User: What is the target, and where does the binder sit?

Model: It is a SnoaL-like domain-containing protein from Alphaproteobacteria. The helical minibinder sits against a strand, a helix and nearby loops.

User: Here is the target sequence: MSADDERSAFHNALLAWAAGDLEHVLALLAEDVVYVVNVDGTKVPYASSATGREDVRRRFELLLDTFVVDSYTVESLVHEPDFSRAAVVGNYTHKATGERIRLRFRMRGWVENGLLTRVEELHDAAYVEAFARLVEHLQARLSSQSPDC

And the starting binder: MPRRPLTEVQRQSVEQVLEDYVLELRAAGIPVDEEEERFLRRVLERLFREGYSSILAEAFRESGGLYDSDAFKAVLYRRLDRELEAFRRRRARR

Predicted complex (target, then binder):
Amino acid sequence: MSADDERSAFHNALLAWAAGDLEHVLALLAEDVVYVVNVDGTKVPYASSATGREDVRRRFELLLDTFVVDSYTVESLVHEPDFSRAAVVGNYTHKATGERIRLRFRMRGWVENGLLTRVEELHDAAYVEAFARLVEHLQARLSSQSPDC
Amino acid sequence: MPRRPLTEVQRQSVEQVLEDYVLELRAAGIPVDEEEERFLRRVLERLFREGYSSILAEAFRESGGLYDSDAFKAVLYRRLDRELEAFRRRRARR
Repeated sequence: MSADDERSAFHNALLAWAAGDLEHVLALLAEDVVYVVNVDGTKVPYASSATGREDVRRRFELLLDTFVVDSYTVESLVHEPDFSRAAVVGNYTHKATGERIRLRFRMRGWVENGLLTRVEELHDAAYVEAFARLVEHLQARLSSQSPDC
Repeated sequence: MPRRPLTEVQRQSVEQVLEDYVLELRAAGIPVDEEEERFLRRVLERLFREGYSSILAEAFRESGGLYDSDAFKAVLYRRLDRELEAFRRRRARR
């Protein structure tokens, strides 16, 4: 197995996510992985940072409880000396409101011994937070308009 | 009516947008001075407090009913362009 095969854990994790294979994604993470997202996790819980594979699992499960992942595309991937970086586009449907969102963002991955030890999600944080506030507002309106919604 | 101060994370979000916008202007050869940066910061704080709702609505219409991050950025930057131009015209009349 070549060094390039070890670096492909990042790409394989992105492809596994695109395929809806959460267990495969988690199997490519180190047990003590550091997962960093540049948004306020208290405002956007499904985009929160996490440390450790089990906390990352919980964060991913919250995301999947909240959204349908309609598509996830790796538009580019570049191997740097110490990490790999990717540009990605995700299309999601917010389950509770039906609102659809398309996110273009960057990711970075660090691999040691075939496992991801650090992952970074780099968003336009203003946009991610604005959408989260919108759907929270819409959910509150739907609840207050009972019974006919 | 008193406004609550932004949290540290909220301030960082505003500063990130400001820095990115100013860098794009400078890359295009458009200078931005300190007074203009302070003005743009105030604009962005206002937009943040409003939940960027006018930006989201305009971007939604432009994208044909989709919330799209590229459209959001384009609409936001056009708003900042208009605000800066208006500020520059007001300052030039002083």

Model: The target's site includes strand residues Glu99 to Arg102 and Arg104, a helical face from Ala126 to Leu134, and loop residues Asp40, Lys43 and Asp124. All structures and effects here are computed predictions about the interface, not measurements.

User: Each round mutates the incumbent, the best binder so far. Asp68Glu: keep or toss, on predicted binding?

Model: Toss; predicted binding worsens. The binder's loop residue Asp68 forms a salt bridge with target Arg102 and a backbone hydrogen bond to Tyr127. Glutamate keeps the charge, but the complex becomes uncertain, suggesting that side-chain length matters.

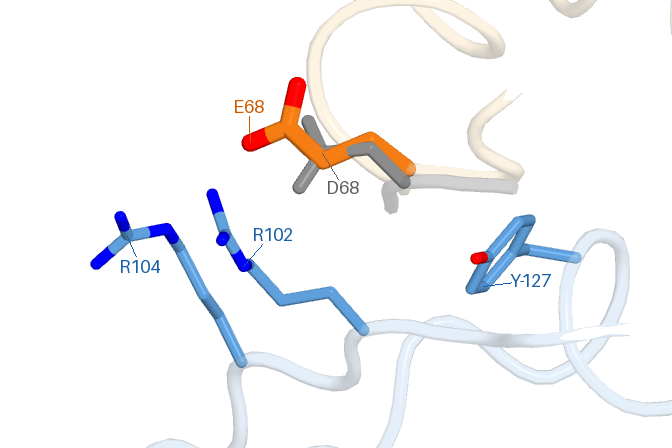
Asp68Glu near Arg102, Arg104 and Tyr127, with the old side chain gray, the new one orange and target residues blue. Throughout, dashed lines are the polar contacts of just the one model drawn; the text follows the consensus of the predictions, so the two can differ.

User: Is it true that Asp68Gly would leave predicted binding unaffected?

Model: No, it would drop sharply, with no reliable placement of the binder. Glycine cannot pair with target Arg102 and may also loosen the loop.

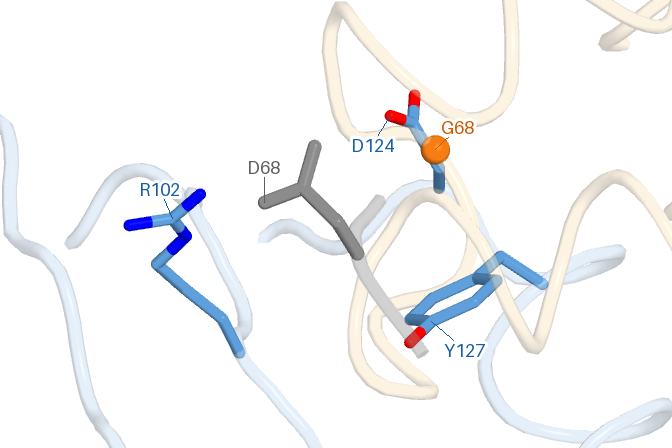
Asp68Gly laid onto the earlier pose, beside target Arg102, Asp124 and Tyr127.

User: So if I introduce Tyr67Pro, does predicted binding go down?

Model: Yes, steeply. The binder's Tyr67, in the same loop, rests against target Phe131 and Leu134 while its backbone hydrogen-bonds to Arg102 and Tyr127. Proline lacks both the aromatic ring and a backbone NH, which may be why no dependable complex emerges.

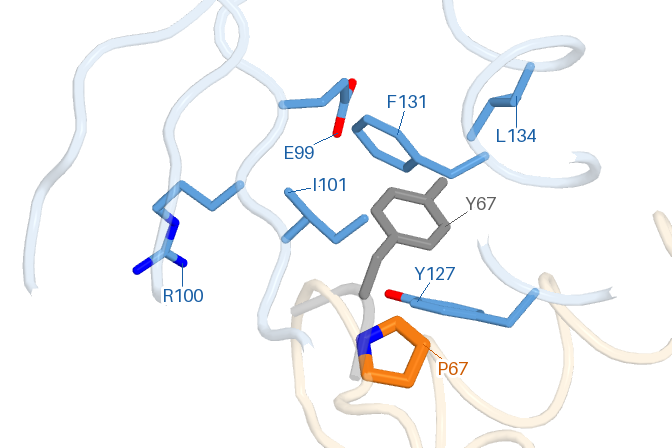
Tyr67Pro laid onto the earlier pose, among target Glu99, Arg100, Ile101, Tyr127, Phe131 and Leu134.

User: Does Lys73Pro disrupt the modelled association?

Model: Yes, severely, leaving the binder's position unresolved. Its Lys73 only grazes target Asp124, so that contact explains little. More likely, proline distorts the binder's fourth helix, which carries the neighboring interface residue Phe72.

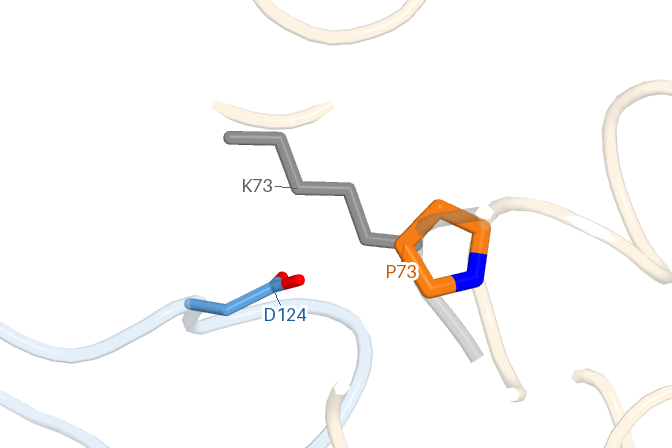
Lys73Pro beside target Asp124.

User: Classify the predicted effect of Phe60Gln on binding as increased, decreased or unchanged.

Model: About unchanged. Phe60, in the binder's third helix, has no consistent target contact, and glutamine merely brushes Glu99. The starting design remains the incumbent.

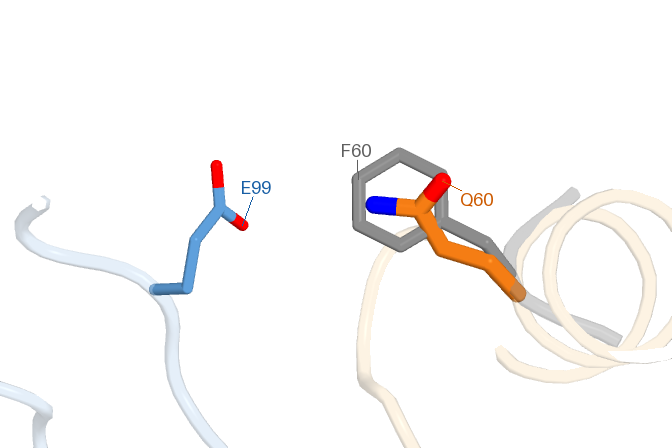
Phe60Gln beside target Glu99.

User: Asp70Ser: keep or toss?

Model: Toss; computed binding weakens. Asp70, early in the binder's fourth helix, lies against target Arg104 and forms a salt bridge with it. Neutral serine cannot supply that pairing, a plausible reason the docking becomes uncertain.

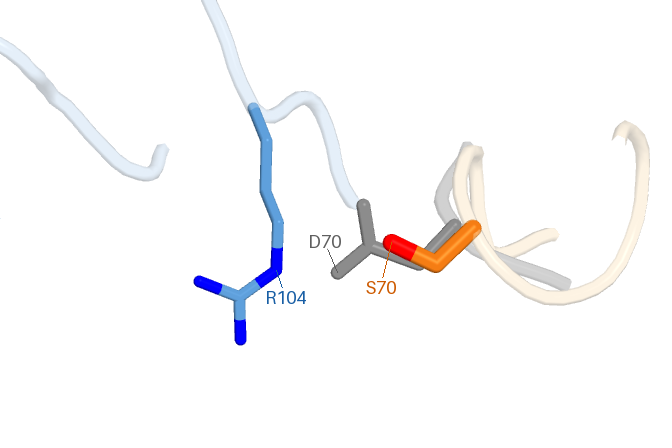
Asp70Ser beside target Arg104.

User: Is it true that Leu66Ser would leave predicted binding unaffected?

Model: Yes, essentially. The binder's loop residue Leu66 leans on target Arg100 and Arg102, while serine makes no lasting contact. Leucine apparently contributes little, and the incumbent stays.

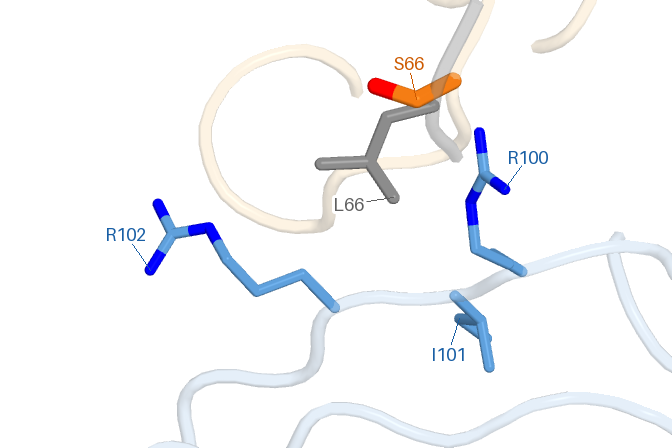
Leu66Ser near target Arg100, Ile101 and Arg102.

User: So if I introduce Asp68Gln, does predicted binding go down?

Model: Yes, a long way, and the binder has no trustworthy placement. Glutamine is shaped like glutamate but uncharged, so its larger setback suggests that negative charge facing target Arg102 matters alongside length.

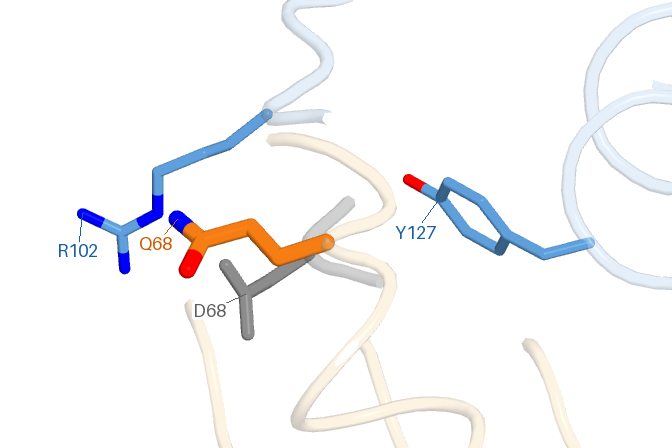
Asp68Gln laid onto the earlier pose, beside target Arg102 and Tyr127.

User: Does Ser69Pro disrupt the modelled association?

Model: No, it promotes it, and this variant becomes the incumbent. The binder's Ser69 hydrogen-bonds to the backbones of target Arg102 and Arg104 and touches Tyr127. Proline gives up those bonds and nestles against Arg102 and Tyr127. The binder also loses Asp70's packing against Arg104 and Phe72's against Ala130.

Those losses make the gain hard to explain from contacts alone. Position 69 begins the fourth helix, however, where proline needs no helical NH bond and may stiffen the junction with the loop.

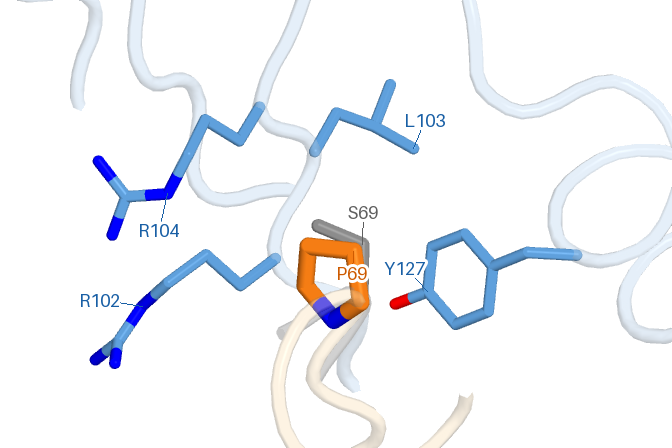
Ser69Pro near target Arg102, Leu103, Arg104 and Tyr127.

User: Classify the predicted effect of Tyr67Phe on binding.

Model: Decreased. In the new incumbent, Tyr67 touches target Glu99, Ile101, Phe131 and Leu134, with backbone hydrogen bonds to Arg100, Arg102 and Tyr127. Phenylalanine keeps the packing but loses the Arg100 bond. Farther off, the binder's Val9 leaves target Asp40, and its Tyr52 leaves Ala130. Removing the hydroxyl may shift how the binder sits, though no specific hydroxyl contact accounts for it.

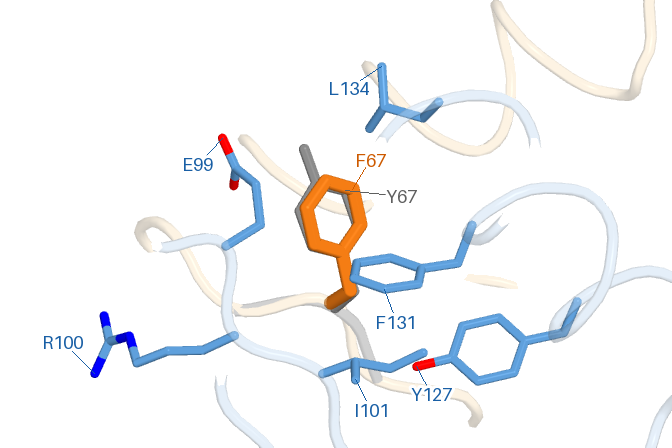
Tyr67Phe among target Glu99, Arg100, Ile101, Tyr127, Phe131 and Leu134.

User: Gln10Glu: keep or toss?

Model: Keep; predicted binding improves greatly. Gln10, in the binder's first helix, only skims target Lys43. Glutamate has similar reach but adds negative charge and forms a salt bridge, probably securing a spot away from the main patch. The incumbent now carries Gln10Glu + Ser69Pro.

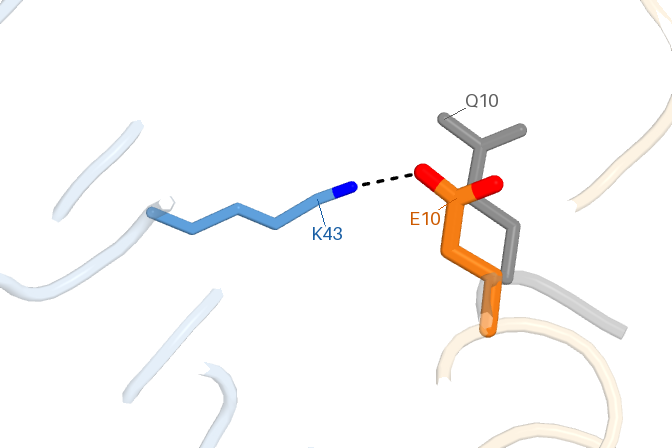
Gln10Glu beside target Lys43.

User: Is it true that Val9Met would leave predicted binding unaffected?

Model: Yes, more or less. Either side chain in the binder's first helix rests against target Asp40. Extra hydrophobic length seems to offer little beside a charged loop residue, so valine stays.

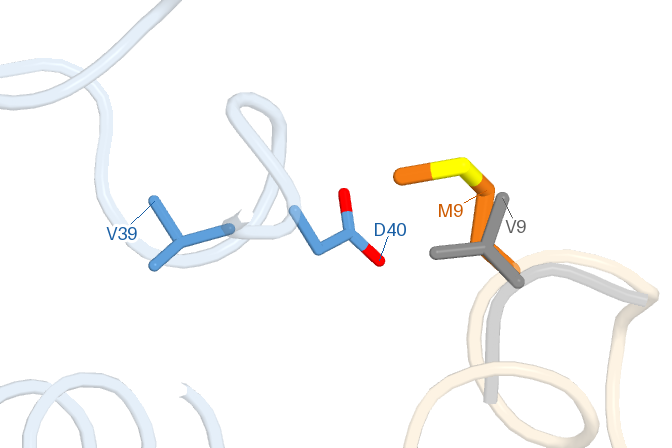
Val9Met near target Val39 and Asp40.

User: So if I introduce Leu66Phe, does predicted binding go down?

Model: No, it goes up. The incumbent's Leu66 touches target Arg100 and Ile101, whereas phenylalanine lies against Arg100 and Arg102. Aromatic rings can interact favorably with arginine's flat, charged end. That could explain why adding a ring helps although replacing leucine with serine makes little difference. Phe66 joins the incumbent.

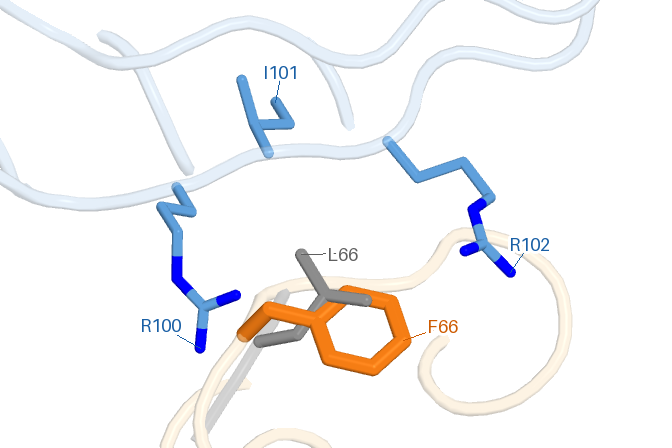
Leu66Phe near target Arg100, Ile101 and Arg102.

User: Does Tyr67Val disrupt the modelled association?

Model: Yes, badly, and no arrangement is convincing. Valine keeps a backbone NH but is probably too short to span target Ile101, Phe131 and Leu134. Since phenylalanine costs less than valine or proline, the ring appears to matter most, with the hydroxyl adding something.

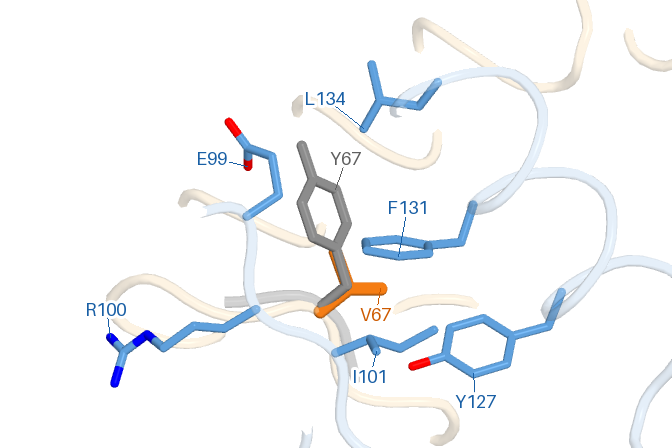
Tyr67Val among target Glu99, Arg100, Ile101, Tyr127, Phe131 and Leu134.

User: Classify the predicted effect of Phe72Tyr on binding.

Model: Greatly decreased. Phe72, in the binder's fourth helix, fits against target Ala126, Tyr127 and Ala130, but tyrosine retains only Tyr127. The binder's Leu56 gains contact with Tyr127, while its Glu10 salt bridge to Lys43, Val9 contact with Asp40 and Phe48 backbone bond to Arg133 disappear. The hydroxyl probably fits poorly against this nonpolar patch and displaces the binder.

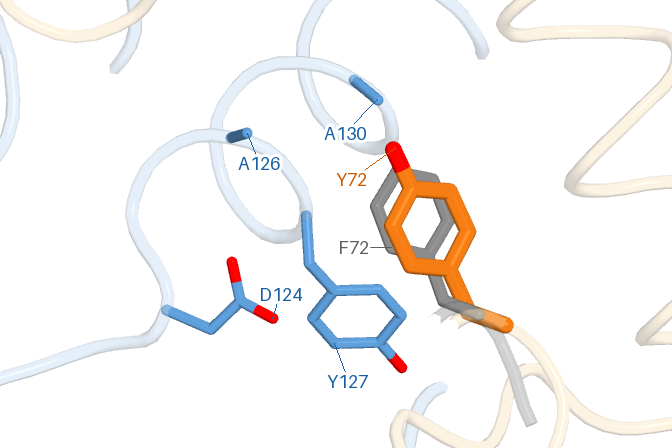
Phe72Tyr near target Asp124, Ala126, Tyr127 and Ala130.

User: Asp68Arg: keep or toss?

Model: Toss; predicted binding falls heavily, and the geometry becomes unreliable. A long, positive side chain replaces the partner of target Arg102, probably turning attraction into repulsion.

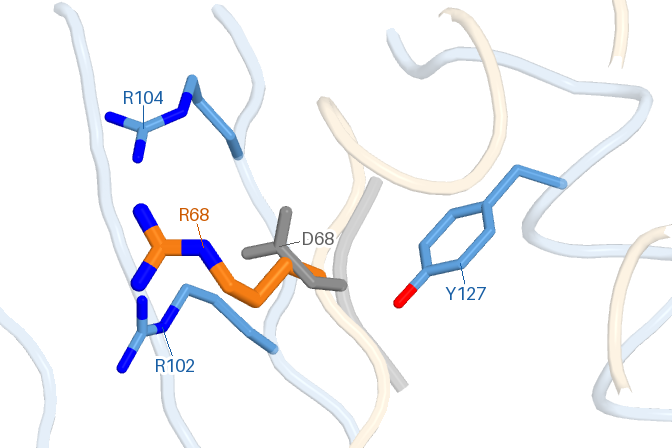
Asp68Arg laid onto the earlier pose, near target Arg102, Arg104 and Tyr127.

User: Which design comes out best overall?

Model: The one carrying Gln10Glu + Leu66Phe + Ser69Pro. It is predicted to bind far better than the start, with a confidently modelled interface.

Its sequence is: MPRRPLTEVERQSVEQVLEDYVLELRAAGIPVDEEEERFLRRVLERLFREGYSSILAEAFRESGGFYDPDAFKAVLYRRLDRELEAFRRRRARR

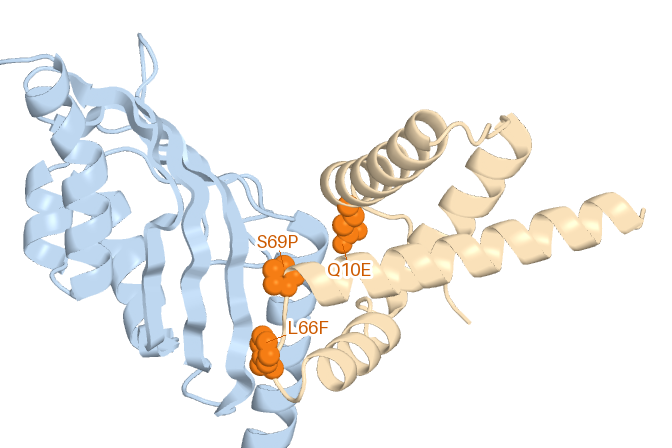
The final complex, with the target pale blue, the binder pale orange and side chains that differ from the start as orange spheres.

User: What does this target want from a binder?

Model: The predictions favor acids facing its basic residues: binder Glu10 for target Lys43, Asp68 for Arg102 and Asp70 for Arg104. At position 68, aspartate beats every alternative tried, even glutamate.

They also favor particular rings: binder Phe66 against the target's arginines, Tyr67 bridging its strand and helix, and Phe72 over Ala126, Tyr127 and Ala130, with Pro69 starting the fourth helix. The binder's Tyr52 and Leu56 add packing along the target helix, and the backbones of Phe48 and Arg49 bond to Arg133, though these positions are untested. Positions 9 and 60 tolerate the replacements tried.

The predictions argue against removing the acids, shrinking Tyr67 or dropping its hydroxyl, adding a hydroxyl to Phe72, and placing proline at binder position 67 or 73.